Designing a minibinder against bacterial thymidine kinase

The starting design is a 63-residue minibinder that lays its second helix along a bacterial thymidine kinase, with its first helix and the connecting loop adding contacts alongside. All structures and outcomes here are computed, with binding effects predicted from modelled interfaces rather than measured.

Target sequence: MSKLYFKYGCMNSSKSANLLMIRHNYEEQGFNILLLKPSIDDREGKSIIKSRIGIEAECIMVKPLDSIKDIFQKNPADIIMVDEAQFLTKDQVDELYDISFQNNVLCFGLLTDFQQRLFEGSQRLIELAESLQEIKTVCACGRRATMNVRFDEHGNVITRGEQVDIGGNDKYRAMCKYCYNNLTKK

Starting design: MTKAERYRRAIELAKELIEKYIKNYELDEDIDPDSEEGKREKAYFFAELLENVTDTFYDTLFN

A model of the two together, with the target as the first chain:
């Protein structure tokens, strides 16, 4: 039976590798995959999702005002996969939910931002997905990482600001709550 | 199939695919792959990948 899936985790390259390995397995079984990636800067066209294991795939960029149903009609497939699903709009998640009555929809993304607040797409996915799975990440200390920690280009931790840093040079690291607390000391 | 048998099949599939691509693994350019840091990062990456892909296969293919 077809479902809407949300597979959420911290920012790291293992998430993209997971997505691409699942896609590869579906394609080996003869399924056609529509691979989508939301654009946060109105970028159009096609792009490439890359992984640290050498698997790559072409994806279709989705702008905030684009209709996922229109894209699906123009690009029919057996399965839809979405990378960076936290950047989907509420309306786009609703469209994916409607599609999931007939086709499996696998969304991969972050849950919360660097301030521990939900992204719009992630919130709607939690509300509608029939399957919620954590993509597990290990903190440098060995504990389960649950936080996406933002650092500026000088290595200073950033704890407040805009949810998205378009065009910035900040870096992100997955951490457990204990390491984050120690780093930010209050 | 039992729940245990489904999970075992998911593990086997995940291992097969990971073994196919493990030699293509690339570290961040800033990390020496032969250093202790590089070895640790690789070990974490593949341990995470095996667990996560197994769970995804179990959830999507065998559940």
């Amino acid at each position: 039976m077809s479902k809407l899936y949300f597979k959420y985790g911290c920012m790291n390259s293992s998430k993209s590798a997971n997505l691409l390995m699942i896609r590869h397995n579906y394609e080996e079984q003869g399924f056609n995959i529509l691979l989508l990636k939301p654009s946060i800067d109105d970028r159009e066209g096609k792009s490439i999702i890359k992984s640290r294991i050498g698997i790559e795939a072409e994806c279709i960029m989705v702008k905030p005002l684009d209709s996922i149903k229109d894209i699906f009609q123009k690009n029919p497939a057996d399965i839809i996969m979405v990378d960076e699903a936290q950047f989907l709009t509420k309306d786009q998640v609703d469209e994916l939910y409607d599609i999931s009555f007939q086709n499996n929809v696998l969304c991969f993304g972050l849950l919360t931002d660097f301030q521990q607040r939900l992204f719009e797409g992630s919130q709607r996915l939690i509300e509608l997905a029939e399957s919620l799975q954590e993509i597990k990440t290990v903190c440098a200390c060995g504990r389960r990482a649950t936080m996406n920690v933002r650092f500026d280009e000088h290595g200073n931790v950033i704890t407040r600001g805009e949810q998205v840093d378009i065009g910035g040079n900040d870096k992100y690291r997955a951490m457990c709550k204990y390491c984050y607390n120690n780093l930010t000391k209050k | 199939m039992t729940k245990a048998e489904r999970y075992r099949r998911a593990i086997e599939l995940a291992k097969e695919l990971i073994e196919k691509y493990i030699k293509n693994y690339e570290l961040d350019e800033d990390i020496d792959p032969d250093s202790e840091e590089g070895k640790r990062e690789k070990a974490y990456f593949f341990a995470e990948l095996l667990e996560n892909v197994t769970d995804t296969f179990y959830d999507t293919l065998f559940n």

In the binder's second helix, Phe45, Phe46 and Leu49 gather around target Ile53, while Glu48 and Asn52 hydrogen-bond to the backbone of target Val138 and Lys136, respectively. Further along, binder Asp59 pairs with target Lys7. In the loop, binder Tyr25 and Glu26 hold target Arg52. Each design below mutates the binder and is compared with the parent, the best design up to that point.

The design p.Tyr21Leu/p.Glu48Asp is expected to be a stronger binder and becomes the parent. In the first helix, Tyr21 rests on target Ile53 and Ile55, whereas the smaller leucine lies against target Met21 and His24. Asp48 keeps the hydrogen bond to the backbone of target Val138 and moves its packing to target Lys136. The binder's loop also gains a backbone hydrogen bond to target Ile53. The shorter side chains may allow a closer fit, but their contributions cannot be separated.

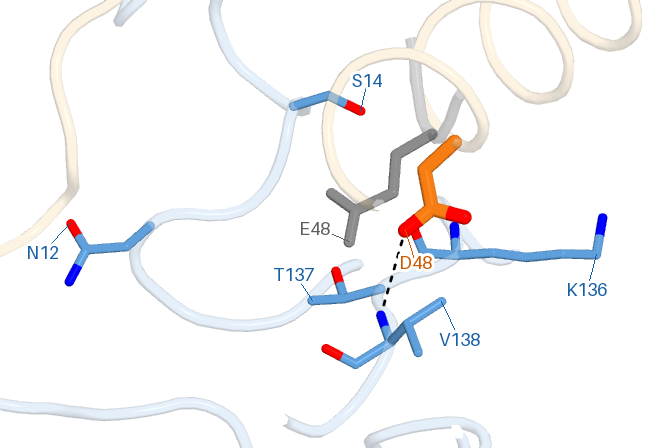
Close-up of p.Glu48Asp near target Lys136, Thr137 and Val138, with the old side chain gray, the new one orange and target residues blue. Each close-up shows one of several predicted models, with close polar atoms joined by dashes; the text counts only contacts that most of the models share.

With p.Leu17Phe, predicted affinity is lower. The first-helix leucine touches target Asn25, while phenylalanine reaches target Met21 and His24. The binder shifts, and its Leu21 loses those same two partners, suggesting that the ring competes for an occupied surface.

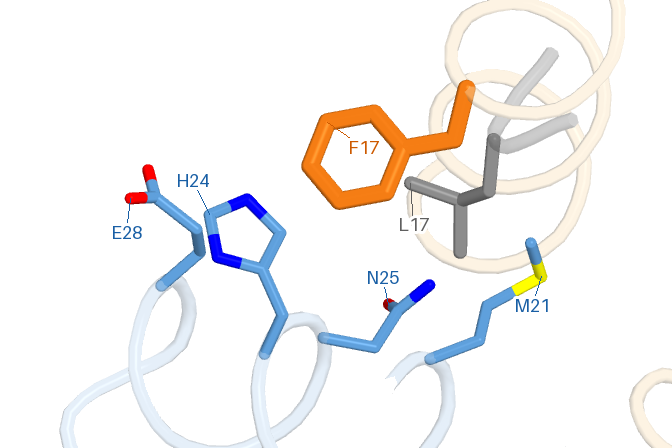
Position 17 in p.Leu17Phe, with target Met21, His24, Asn25 and Glu28.

Predicted binding is far weaker for p.Val53His/p.Asp59Asn, which has no reliable modelled placement on the target. In the parent, Val53 sits against target Asn18 and Met21, and Asp59 forms a salt bridge with target Lys7 and a hydrogen bond with target Ser131. Histidine adds polar bulk and asparagine removes the charge, so either could be responsible.

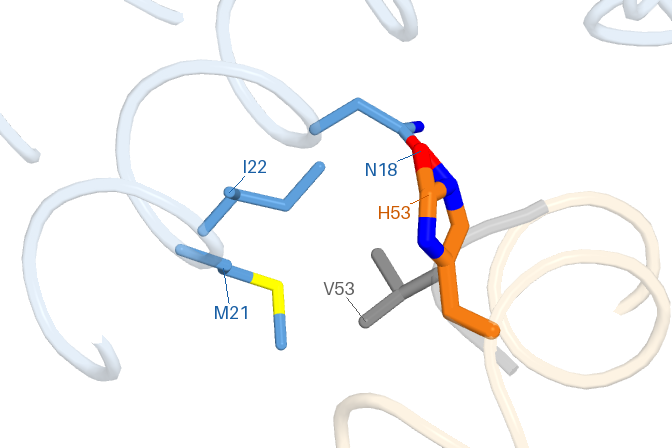
The p.Val53His site beside target Asn18, Met21 and Ile22.

The mutation p.Leu21Pro is predicted to be neutral, and the parent stays. Proline, at the end of the first helix, keeps target Met21 and trades His24 for Ile53 and Ile55. A new salt bridge from binder Asp28 to target Arg52 may help offset the loss of one from binder Lys20 to target Glu28.

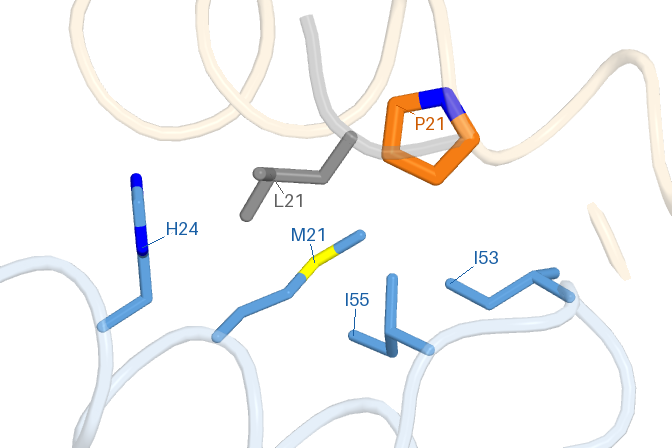
View of p.Leu21Pro among target Met21, His24, Ile53 and Ile55.

The pair p.Tyr25Met/p.Thr60Gln is predicted to be highly deleterious, leaving the binder's position uncertain. Methionine cannot reproduce the hydrogen bond from Tyr25's side chain to target Arg52. Glutamine puts a longer polar side chain where Thr60 meets target Tyr5. Both are plausible causes.

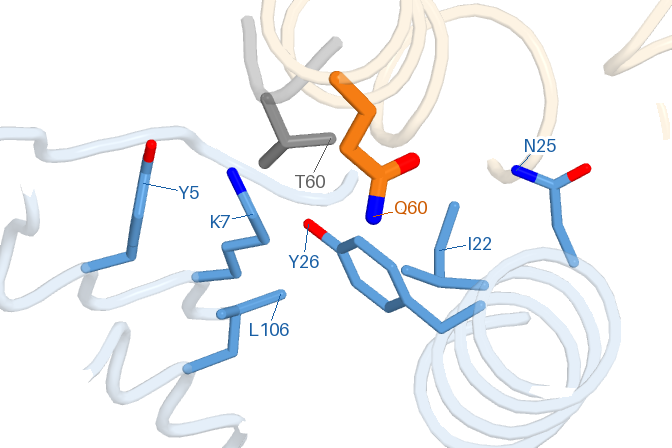
The p.Thr60Gln variant laid onto the parent's pose, near target Tyr5, Ile22, Tyr26 and Leu106.

The design p.Glu41Lys/p.Asn52Arg is expected to be a weaker binder. Glu41 only grazes target Arg52, and lysine finds a hydrogen bond to the backbone of target Val138. However, Asn52 makes hydrogen bonds to target Ser14, Asn18, Gln133 and Lys136, while arginine retains only packing against target Ile135, and the binder moves. Losing that compact network is the likelier cause.

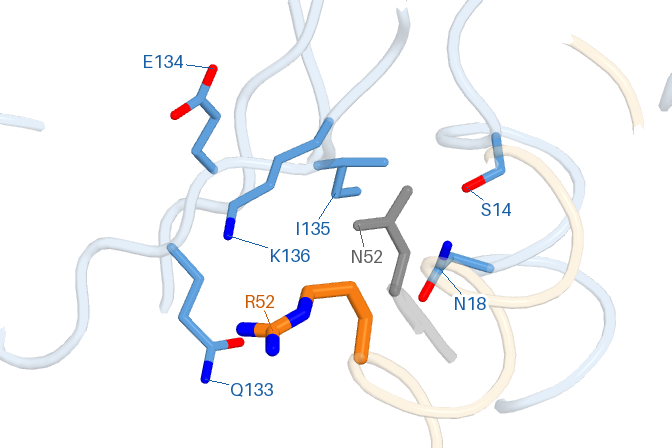
Close-up of p.Asn52Arg with target Ser14, Asn18, Gln133, Ile135 and Lys136.

For p.Leu49Gln, predicted affinity is much lower, and no dependable complex emerges. The parent's Leu49 lies against target Ser14, in the middle of the second helix's contact face. Burying an amide here probably costs hydration without supplying suitable hydrogen bonds in return.

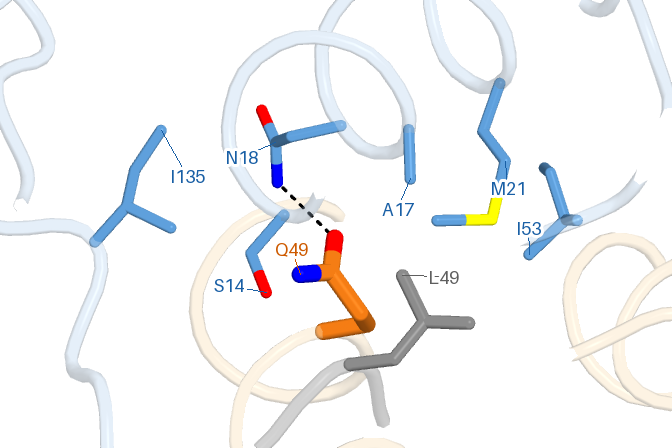
The p.Leu49Gln site amid target Ser14, Ala17, Met21 and Ile53.

The loop mutation p.Asp28Ser is predicted to be beneficial and is carried forward. Aspartate only brushes target Asn12 and Arg52, whereas serine settles against Asn12, and neighboring binder Glu29 gains contact with target Arg173. A small, uncharged residue may let the loop approach more closely.

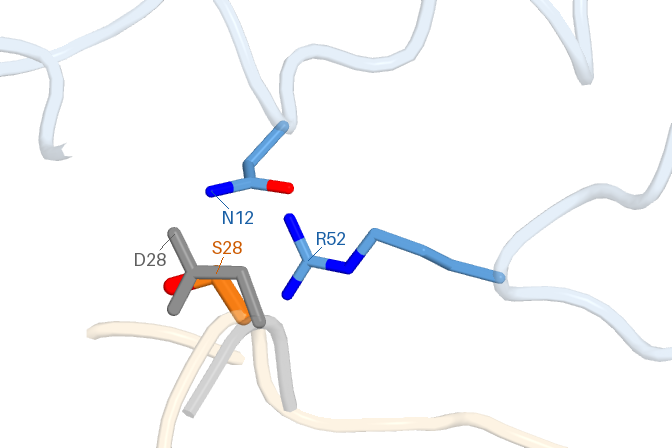
View of p.Asp28Ser with target Asn12 and Arg52.

Predicted binding is much weaker with p.Leu13Ser, whose placement becomes unreliable. Leu13 hardly reaches target Asn25, so its interface contacts do not explain the result. It may instead support the binder's fold, since serine is both less hydrophobic and less favorable in a helix.

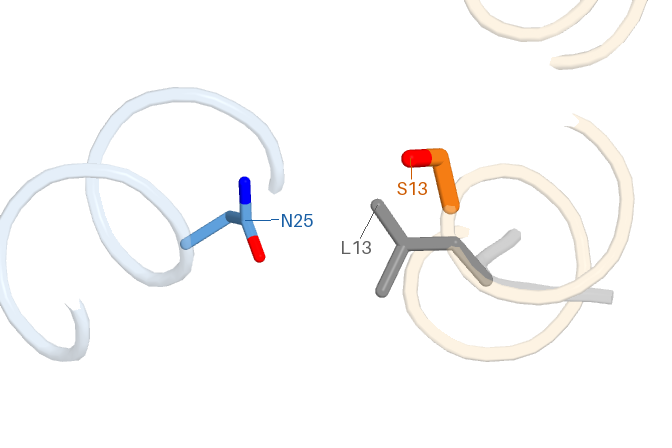
The p.Leu13Ser variant overlaid on the parent's pose, near target Asn25.

The mutation p.Glu37Tyr is predicted to be harmful. Glu37, early in the second helix, has no consistent partner, while tyrosine lies across target Val138, Cys139 and Ala140. Meanwhile, binder Asp48 loses its salt bridge to target Arg144 and binder Val53 its contact with target Met21. The added packing apparently fails to repay losses elsewhere.

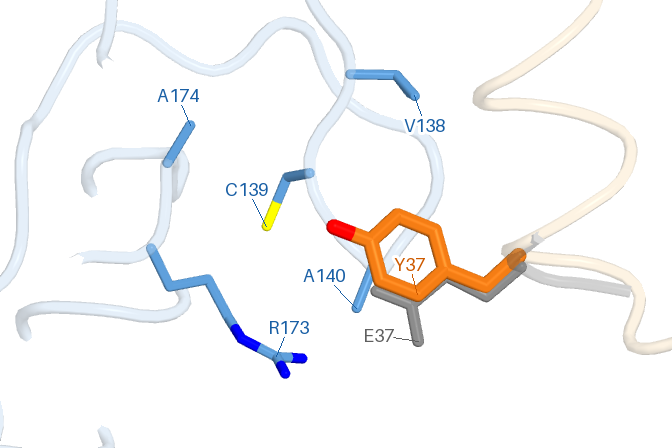
Close-up of p.Glu37Tyr near target Val138, Cys139 and Ala140, with the parent laid onto the new pose.

Predicted affinity is lower for p.Ser28Asp/p.Tyr44Leu. Restoring aspartate gives up the packing on target Asn12, consistent with the earlier preference for serine. In the second helix, Tyr44 covers target Val138 and Gly142, but leucine scarcely reaches Val138. The ring's reach may matter, though the reversion alone could account for the outcome.

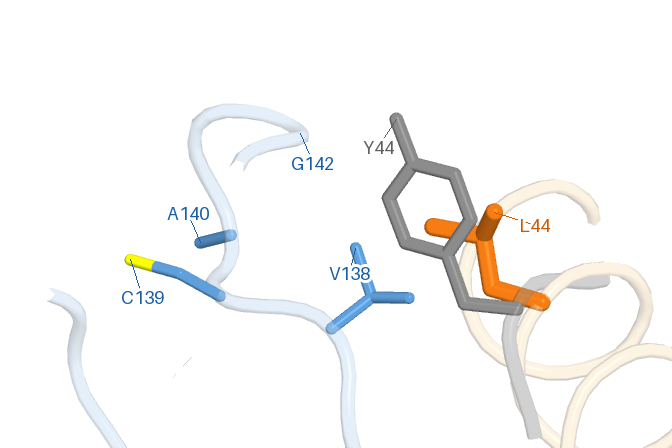
The p.Tyr44Leu site beside target Val138, Cys139, Ala140 and Gly142.

The design p.Lys23Tyr/p.Glu29Asp is expected to be a weaker binder. Tyrosine preserves the loop's backbone hydrogen bond to target Ile53, but binder residues 23 and 24 both lose contact with target Gly54. The shorter acid at 29 switches its salt bridge from target Arg173 to Lys171. Neither mutation can be singled out.

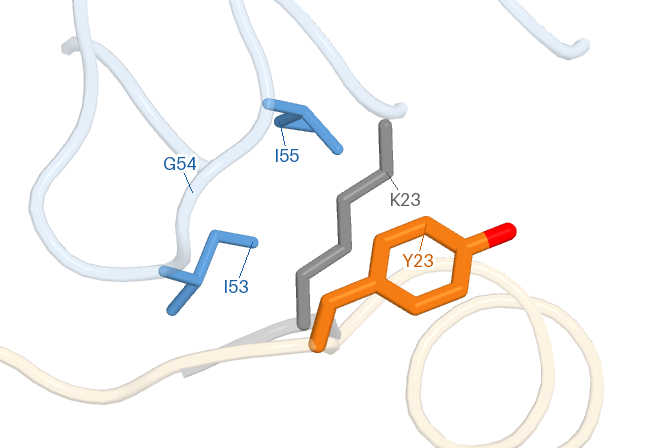
View of p.Lys23Tyr along target Ile53, Gly54 and Ile55.

With p.Val53Tyr/p.Thr60Val, predicted binding is far weaker and the binder has no trustworthy placement. Valine is close in size to the threonine touching target Tyr5, whereas tyrosine is much larger than the valine fitted against target Asn18 and Met21. As with histidine, crowding at 53 is a reasonable suspicion.

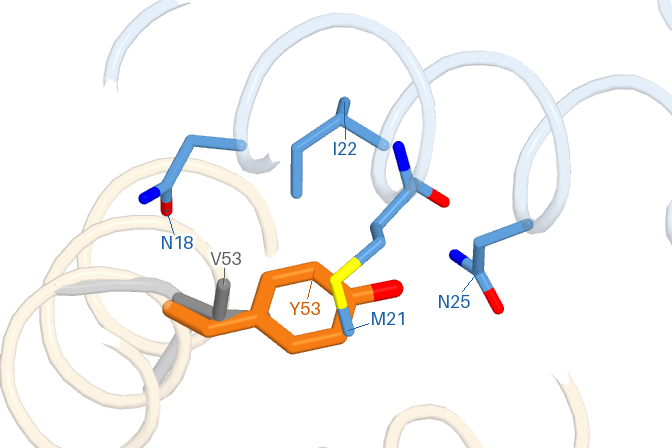
Close-up of p.Val53Tyr with target Asn18, Met21, Ile22 and Asn25.

The combination p.Lys23Arg/p.Tyr25Trp is predicted to be strongly deleterious. Arginine keeps lysine's contacts with target Ile53 and Gly54. Tryptophan rests on target Arg52 without tyrosine's hydrogen bond, and binder Ser28 and Glu29 lose their partners, target Asn12 and Arg173. The larger ring may displace the loop, although it is not tested alone.

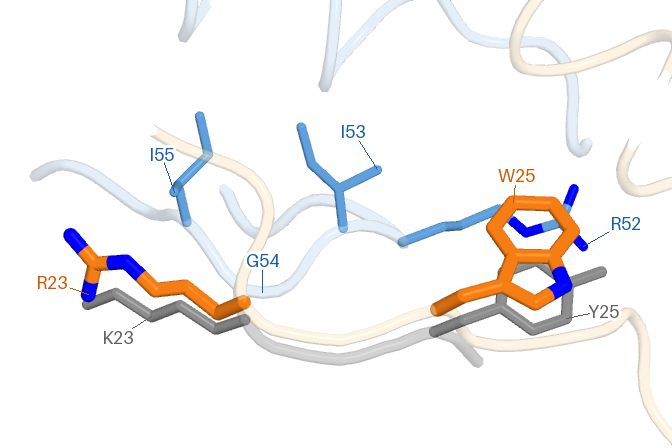
Both sites of p.Lys23Arg/p.Tyr25Trp, with target Arg52, Ile53, Gly54 and Ile55.

The mutation p.Leu61Thr is predicted to be harmless, with no gain to justify a new parent. Leucine contacts target Tyr26, while threonine only skims target Asn25 and Gln29. Packing at this end of the second helix seems dispensable.

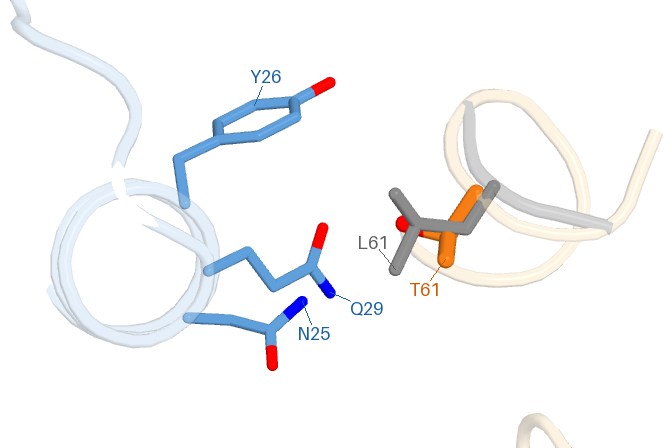
The p.Leu61Thr site near target Asn25, Tyr26 and Gln29.

Predicted affinity is higher for p.Ile22Ala/p.Thr60Val, which becomes the parent. Alanine keeps the loop's contact with target Ile53, though binder Lys23 loses its backbone hydrogen bond there. Where Thr60 touches only target Tyr5, valine also meets target Ile22, Tyr26 and Leu106. Replacing a hydroxyl with a methyl plausibly suits this hydrophobic patch, but alanine may share the credit. Valine's acceptance here also points to Tyr53 as the problem in the earlier pairing.

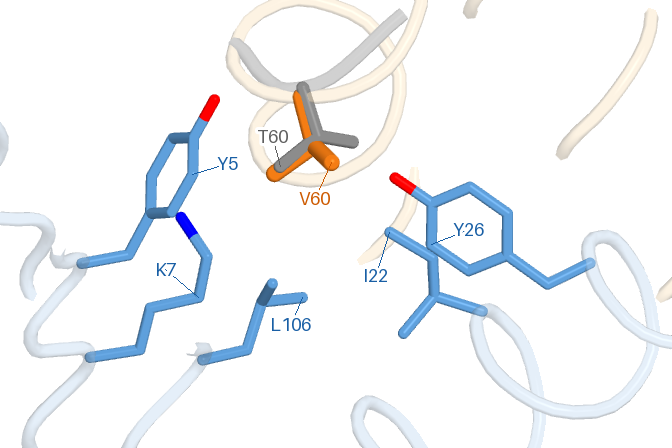
View of p.Thr60Val among target Tyr5, Lys7, Ile22, Tyr26 and Leu106.

With p.Glu29Ala, predicted binding is essentially unchanged, and the parent is retained. Alanine gives up the salt bridge to target Arg173 and finds no steady partner. This loop-edge charge pair may contribute little because water competes for both side chains.

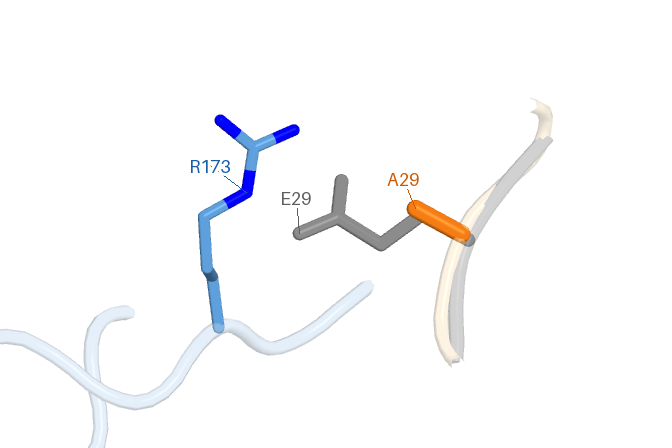
Close-up of p.Glu29Ala opposite target Arg173.

The best design overall carries p.Tyr21Leu/p.Ile22Ala/p.Asp28Ser/p.Glu48Asp/p.Thr60Val. It is expected to be a much stronger binder than the start, and its interface is modelled with confidence.

Final design: MTKAERYRRAIELAKELIEKLAKNYELSEDIDPDSEEGKREKAYFFADLLENVTDTFYDVLFN

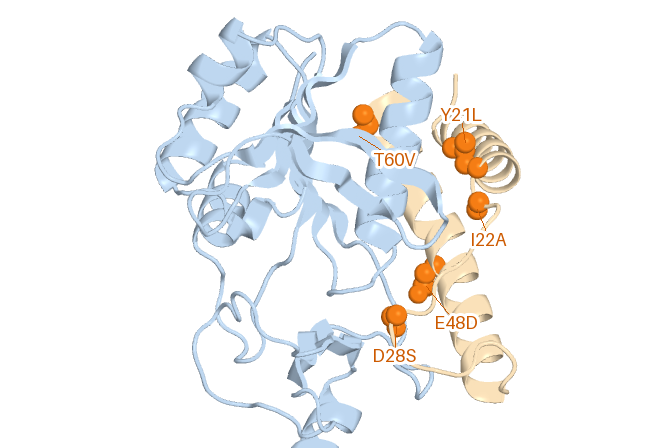
The whole final complex, with the target pale blue, the binder pale orange and side chains that differ from the start as orange spheres.

The predictions favor a closely fitted second helix on the binder: leucine at 49 against target Ser14, a compact hydrophobic residue at 53 against target Asn18 and Met21, and valine at 60 in the patch around target Tyr5. Binder Phe45 and Phe46 cover target Ile53 but are never varied. The favored polar contacts run from binder Asp48 and Asn52 to the target backbone at Val138 and Lys136, and from binder Asp59 to target Lys7. In the binder's loop, the predictions favor tyrosine at 25 for target Arg52 and serine at 28 for target Asn12. Support for positions 25, 48, 52, 53, 59 and 60 comes from paired mutations and is less certain.

Binder positions 21, 29 and 61 allow some latitude. The predictions argue against the polar replacements tried at Leu13 and Leu49, aromatic rings at 17, 37 or 53, and new contacts gained at the expense of the existing fit.